Side-chain edits to a minibinder against a Yersinia RidA family protein

Target: MTELVLINSTSGQPPAGHYSHAVCAGGMVYLSGQLPVTAQGVALSQQPFDFQVRQVFANIEGILADCHCNLTSLVQVRVYLCDIALWPQFNVLYAEWLGPHKPARCVVPVPTLHHDLALEIEAVAMLPA

Starting binder, 85 residues: SRQEEIERELMEALERLRELAEKVGGEEVDESVEGIVKAVEEGDMDALKKYFLEAKDVFAPVPADLYFAALRFINRARYYLLSKQ

Predicted starting complex, target first:
Amino acid sequence: MTELVLINSTSGQPPAGHYSHAVCAGGMVYLSGQLPVTAQGVALSQQPFDFQVRQVFANIEGILADCHCNLTSLVQVRVYLCDIALWPQFNVLYAEWLGPHKPARCVVPVPTLHHDLALEIEAVAMLPA
Amino acid sequence: SRQEEIERELMEALERLRELAEKVGGEEVDESVEGIVKAVEEGDMDALKKYFLEAKDVFAPVPADLYFAALRFINRARYYLLSKQ
Repeated sequence: MTELVLINSTSGQPPAGHYSHAVCAGGMVYLSGQLPVTAQGVALSQQPFDFQVRQVFANIEGILADCHCNLTSLVQVRVYLCDIALWPQFNVLYAEWLGPHKPARCVVPVPTLHHDLALEIEAVAMLPA
Repeated sequence: SRQEEIERELMEALERLRELAEKVGGEEVDESVEGIVKAVEEGDMDALKKYFLEAKDVFAPVPADLYFAALRFINRARYYLLSKQ
């Protein structure tokens, strides 16, 4: 019988609202949307887009590690961009990040993200056997 | 094996971190990198959490590549140590 396991990374700030960093259920890991915010809680809205993207990637990797997963565990990635014109640059960074691993993906333009940040990424992973 | 792959990825991240740290140079950067390595060798998860939290402060005056290489190594180290439990 599988139960819900709520996971909050202890390496940074606790969730800023009514959510967990990740939820494990049924052999799957559901990550809350990650914003370009440092472990100390500093929003990187004044940093270049590539810096913000790389911070989100690092945040995701940290949560995955806490869930006993790594990048090859990713099943689905949903990317929310504040400006669709950023999609080509995002795509280059994303491919470098995941290498040969190609999870399901969508990229959706959105009007405004919290703190005027450039992107948010939510993901689903599968626990390793 | 799965464990060999985890170790290989960890060592790749360390190699990149050391390469970038050498190009930047400086006593504080070198001491921080070696502190992180020692934490991994000792299985000191609390030390790794502290280094992850403080990474921006330690590596902030240096190129972005070094900062993110440090975060990657720390994340892979956490995964490695958890995989041994």

The site ran along a target helix from F51 to D66, flanked by loops around S11, Q40, N70 and P128. The binder met it mainly with helices 3 and 4. All structures and effects on binding were computed, not measured. Each candidate was compared with the template, the best design up to that point. Edited residues are the binder's, and their contacts are the target's.

The first candidate was R78F. R78 had formed a salt bridge with D66 and hydrogen bonds to S11 and the G62 backbone. The edit was predicted to be strongly destabilizing for binding. No reliable pose emerged, probably because a phenyl ring cannot supply those polar interactions.

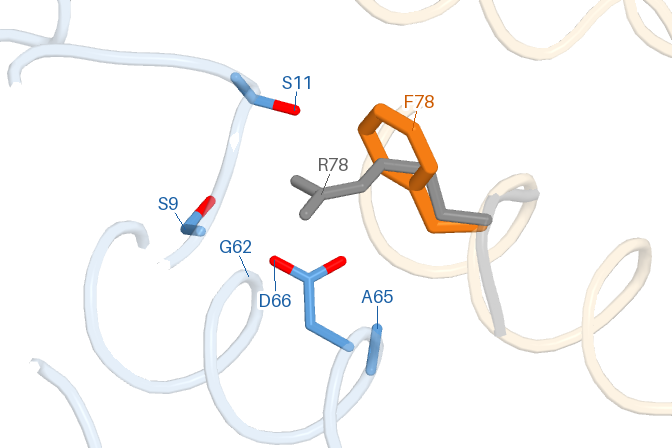
R78F overlaid on the template's pose near target S11, G62 and D66, with the old side chain gray, the new one orange and target residues blue. Each close-up shows one of several predicted models, with close polar atoms joined by dashes; the text follows the consensus of the predictions, so the two can differ.

In L53A/F68V, L53 had rested on A39 and Q40, and F68 on F51, R54 and Q55. This was likely a much poorer binder than the template. Its placement was uncertain, and shrinking both side chains may have removed too much hydrophobic surface.

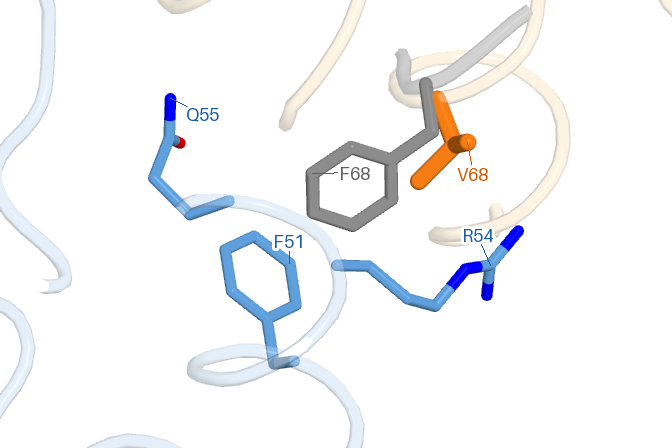
F68V overlaid on the template's pose, with target F51, R54 and Q55.

L71Q replaced a leucine lying against A58. The variant showed essentially unchanged predicted binding and was not kept. Glutamine still touched A58 and hydrogen-bonded to Q55, a gain perhaps offset by contacts lost at binder K56 and D57.

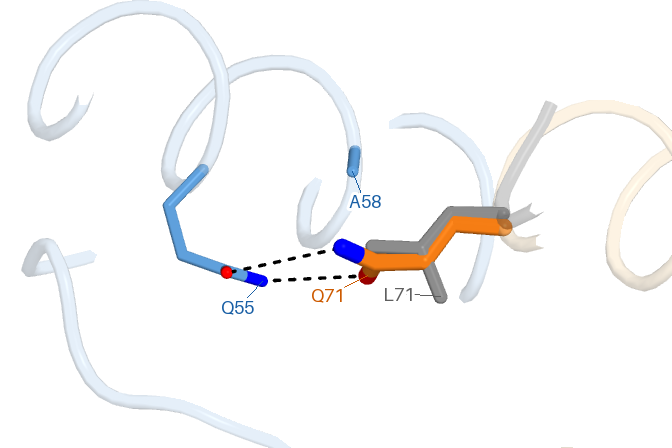
L71Q with target Q55 and A58.

F52N/L53W altered neighbors that had covered S11, A39 and Q40. The pair was computed to be highly destabilizing for binding. Without a dependable pose, neither the small amide nor the bulky indole could be singled out.

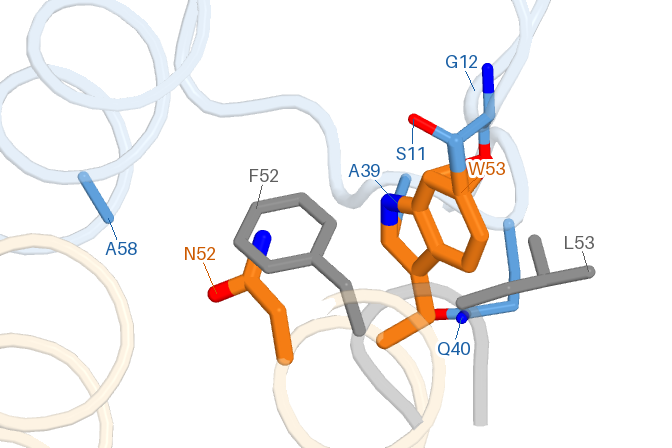
F52N/L53W near target S11, A39 and Q40.

V62K changed a loop valine with no persistent target contact. It was likely a much better binder and became the template. The lysine made no persistent contact either, so the contacts did not explain the gain.

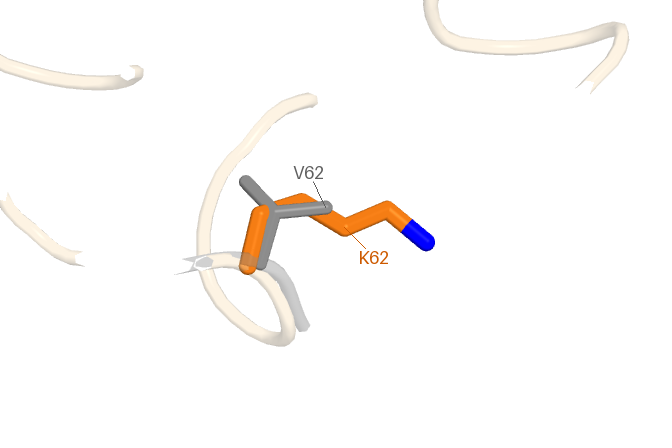
V62K, with no target residue close enough to draw.

L53E replaced the leucine that touched A39 and bonded through its backbone to Q40. The variant showed greatly reduced predicted binding. The backbone bond survived, but the A39 contact disappeared, as did binder K56's contact with F51 and binder R78's bond to S11. A carboxylate probably suited the nonpolar alanine poorly.

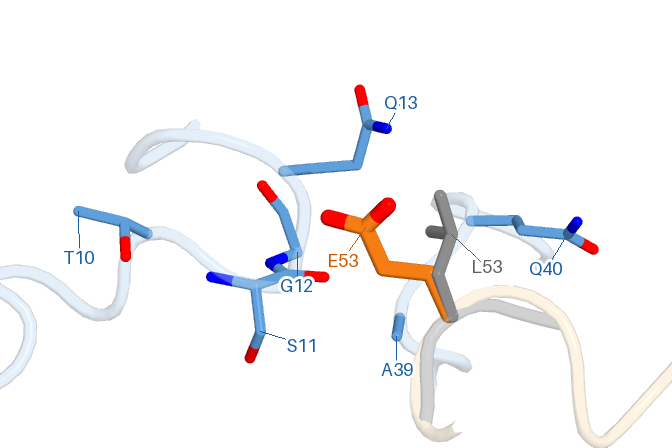
L53E with target S11, A39 and Q40.

In F52K/K56A, F52 had lain against S11 and A39, and K56 against T38 and F51. The pair was predicted to stabilize binding and was carried forward. K52 hydrogen-bonded to S11 and A56 made no steady contact, while binder R78 lost its bonds to S11 and G62. An amine may suit the serine hydroxyl better than a ring does, though neither edit was tested alone.

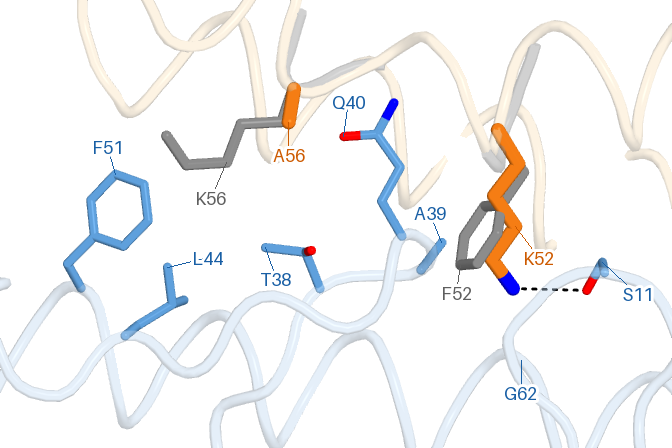
F52K/K56A with target S11, T38, A39 and F51.

E19R/Y79R combined a position lacking steady contacts with a tyrosine that touched A65, H68, C69 and N70. The result was likely a better binder and became the template. R19 stayed out of contact, whereas R79 gave up H68 and hydrogen-bonded to the C69 backbone. Binder E5 and E9 gained bonds to N70. This polar network plausibly helped, although E19R may also have contributed.

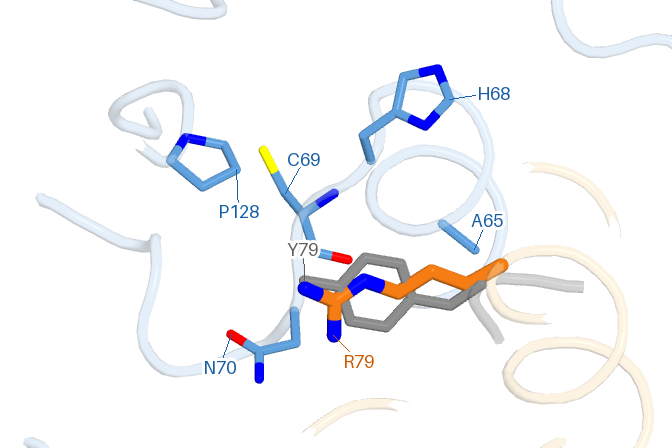
Y79R with target A65, H68, C69 and N70.

Y67F removed the hydroxyl from a tyrosine that touched F51 and hydrogen-bonded to Q55. Predicted binding fell sharply. The ring kept F51 but lost Q55 altogether, suggesting that the hydroxyl was an important anchor.

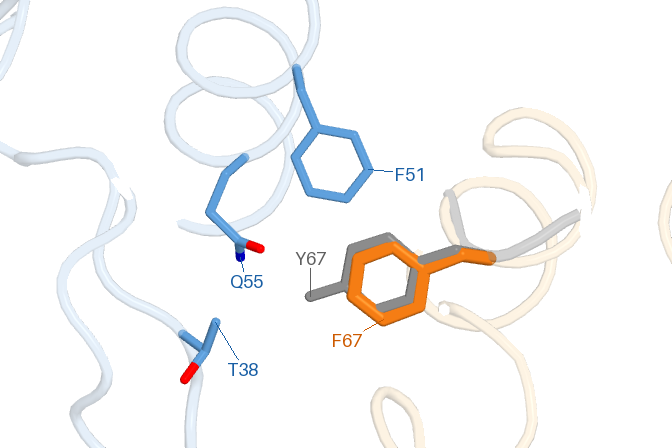
Y67F with target F51 and Q55.

K52R/L71Y enlarged both the lysine bonded to S11 and the leucine on A58. The pair was modelled as severely destabilizing for binding. No trustworthy pose was found, and crowding at either position was a possible cause.

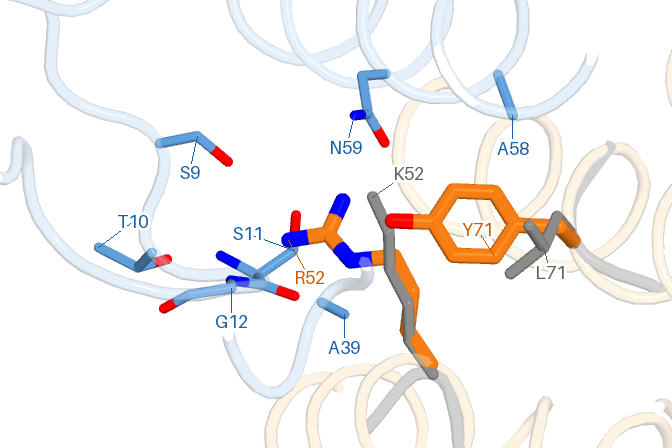
K52R/L71Y overlaid on the template's pose near target S11 and A58.

In E9K/L82E, E9 had hydrogen-bonded to N70, while L82 only grazed A65, D66 and H68. This was likely a far poorer binder. Both K9 and binder E5 lacked the N70 bond, and E82 touched H68 but sat near the negative D66. Lost bonds and charge repulsion could each have contributed.

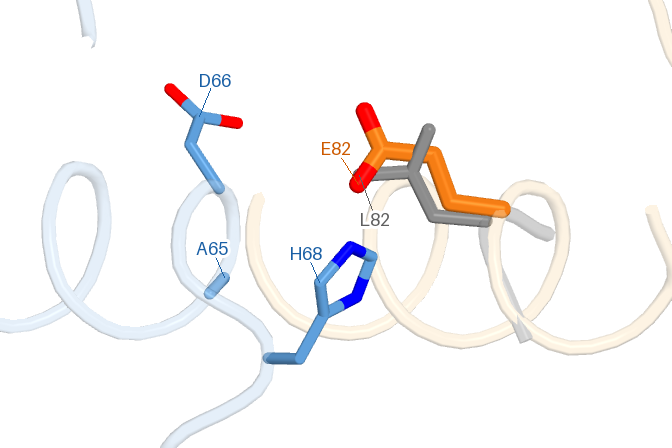
L82E with target A65, D66 and H68.

L53F/L71T replaced the leucine on A39 and Q40 and the one on A58. The variant showed reduced predicted binding. F53 held Q40 but lost A39, and the shorter T71 scarcely reached A58. Both side chains seemed to fit these small nonpolar patches less well.

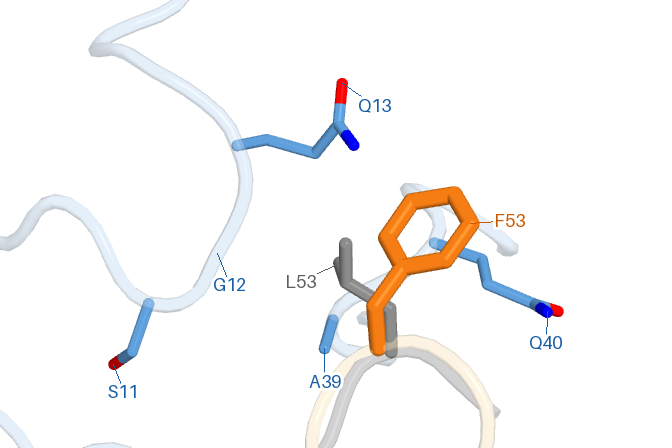
L53F with target A39 and Q40.

R72K changed the arginine salt-bridged to E61. The computed effect on binding was destabilizing. Lysine retained the bridge, so the contacts offered no clear explanation, though arginine's broader charged group may engage a carboxylate better.

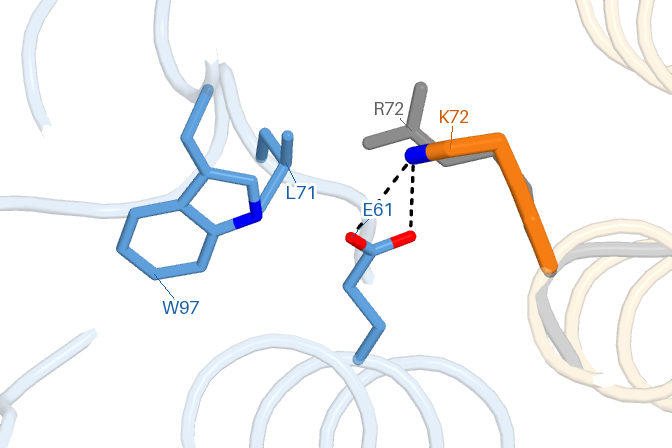
R72K with target E61, L71 and W97.

In R2M/Y67D, R2 had touched P128 and bonded to the A129 backbone, while Y67 engaged F51 and Q55. This was likely a much weaker binder. M2 kept only P128 and D67 only F51, and binder F68 slipped off F51 and Q55 toward F57 and A58. As with Y67F, losing the Q55 bond may have been costly, though R2M was not separated from it.

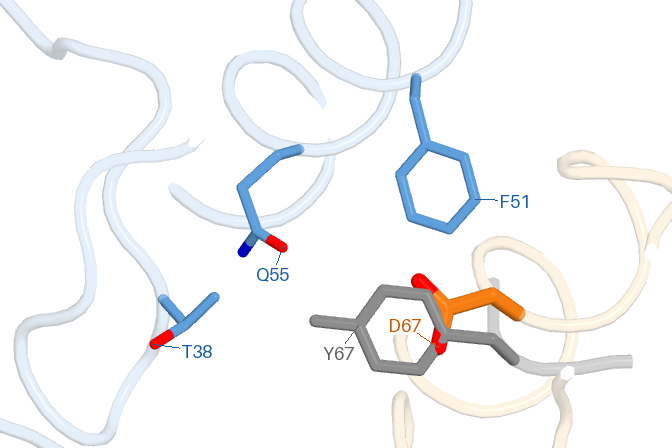
Y67D with target F51 and Q55.

R79K replaced the arginine spanning A65, C69 and N70. The variant bound less well in the prediction. Lysine kept A65 and the C69 backbone bond but left N70, as did binder E5 and E9. Arginine therefore appeared to support that wider network.

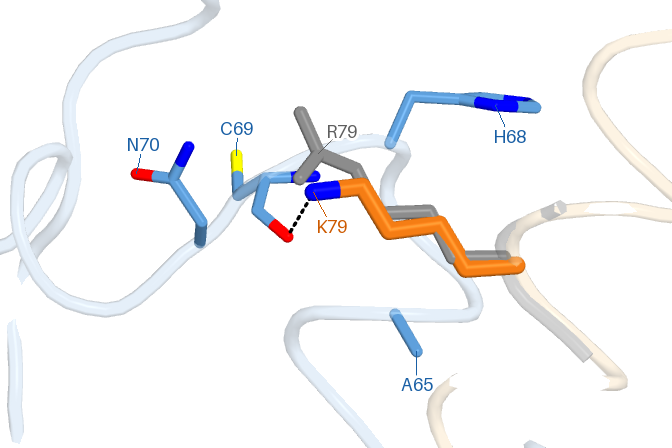
R79K with target A65, C69 and N70.

In F68V/R78H, F68 had covered F51, R54 and Q55, while R78 now bonded to T10, touched S11 and paired with D66. The edits were predicted to destabilize binding. V68 reached only R54. H78 touched A65 and hydrogen-bonded to D66, but lost the salt bridge, T10 and S11. Shorter reach at either position could account for the decline.

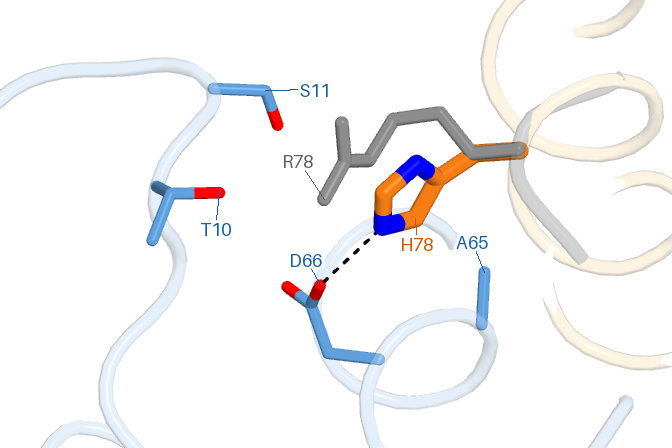
R78H with target T10, S11, A65 and D66.

F68L/R79L replaced the ring on F51, R54 and Q55 and the arginine bonded to C69. It was likely a far poorer binder than the template. The pose was unresolved, but leucine offers neither an aromatic face nor a side-chain hydrogen bond donor, and either loss may have mattered.

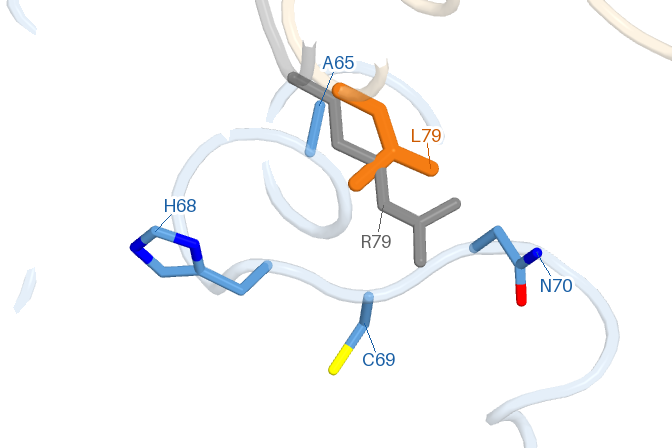
R79L with target A65, C69 and N70.

E9V/F68Y changed the glutamate bonded to N70 and added a hydroxyl to the ring on F51, R54 and Q55. The variant showed greatly reduced predicted binding. V9 lost N70, as did binder E5 and R79, and Y68 retained only R54. Disruption of either patch could explain the result.

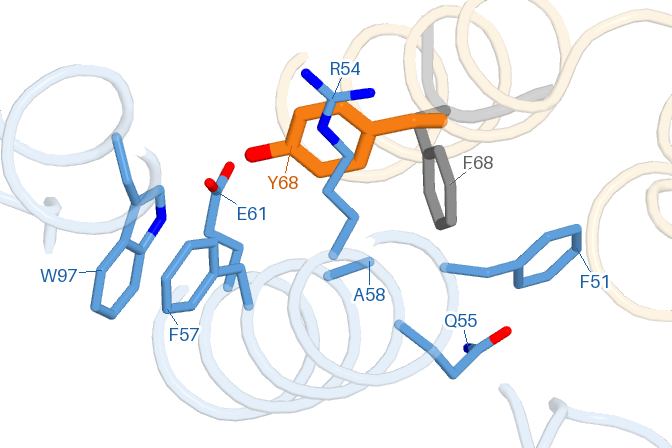
F68Y with target F51, R54, Q55 and A58.

The best design overall carried V62K, F52K/K56A and E19R/Y79R. It was predicted to bind far better than the start, with a confidently modelled interface.

Final binder: SRQEEIERELMEALERLRRLAEKVGGEEVDESVEGIVKAVEEGDMDALKKYKLEAADVFAPKPADLYFAALRFINRARRYLLSKQ

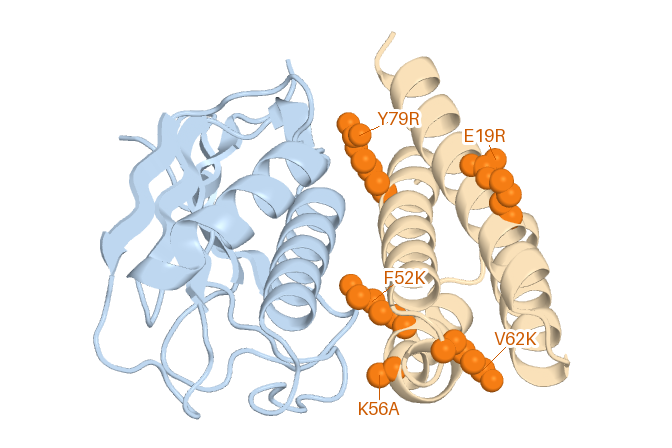
The final complex, with the target pale blue, the binder pale orange and side chains that differ from the start as orange spheres.

Along the target helix, the predictions favored aromatics against F51 and Q55: tyrosine at binder position 67 with its hydroxyl intact, and phenylalanine at 68, although that position was only edited in pairs. They favored arginine over lysine at binder 72, facing E61, and arginine at 78, facing D66. Binder 71 accepted leucine or glutamine over A58. Binder D65 and N75, paired with target R54 and the A58 backbone, went untested.

At the target loops, the predictions favored leucine at binder 53 against A39, and arginine at 79 with glutamates at 5 and 9 around C69 and N70. Lysine at binder 52, facing S11, was favored together with alanine at 56, and lysine at 62 helped without a steady contact. The changes to avoid were an acid at binder 53, loss of the bond to target Q55, shortening the interface arginines and, less certainly, negative charge beside target D66.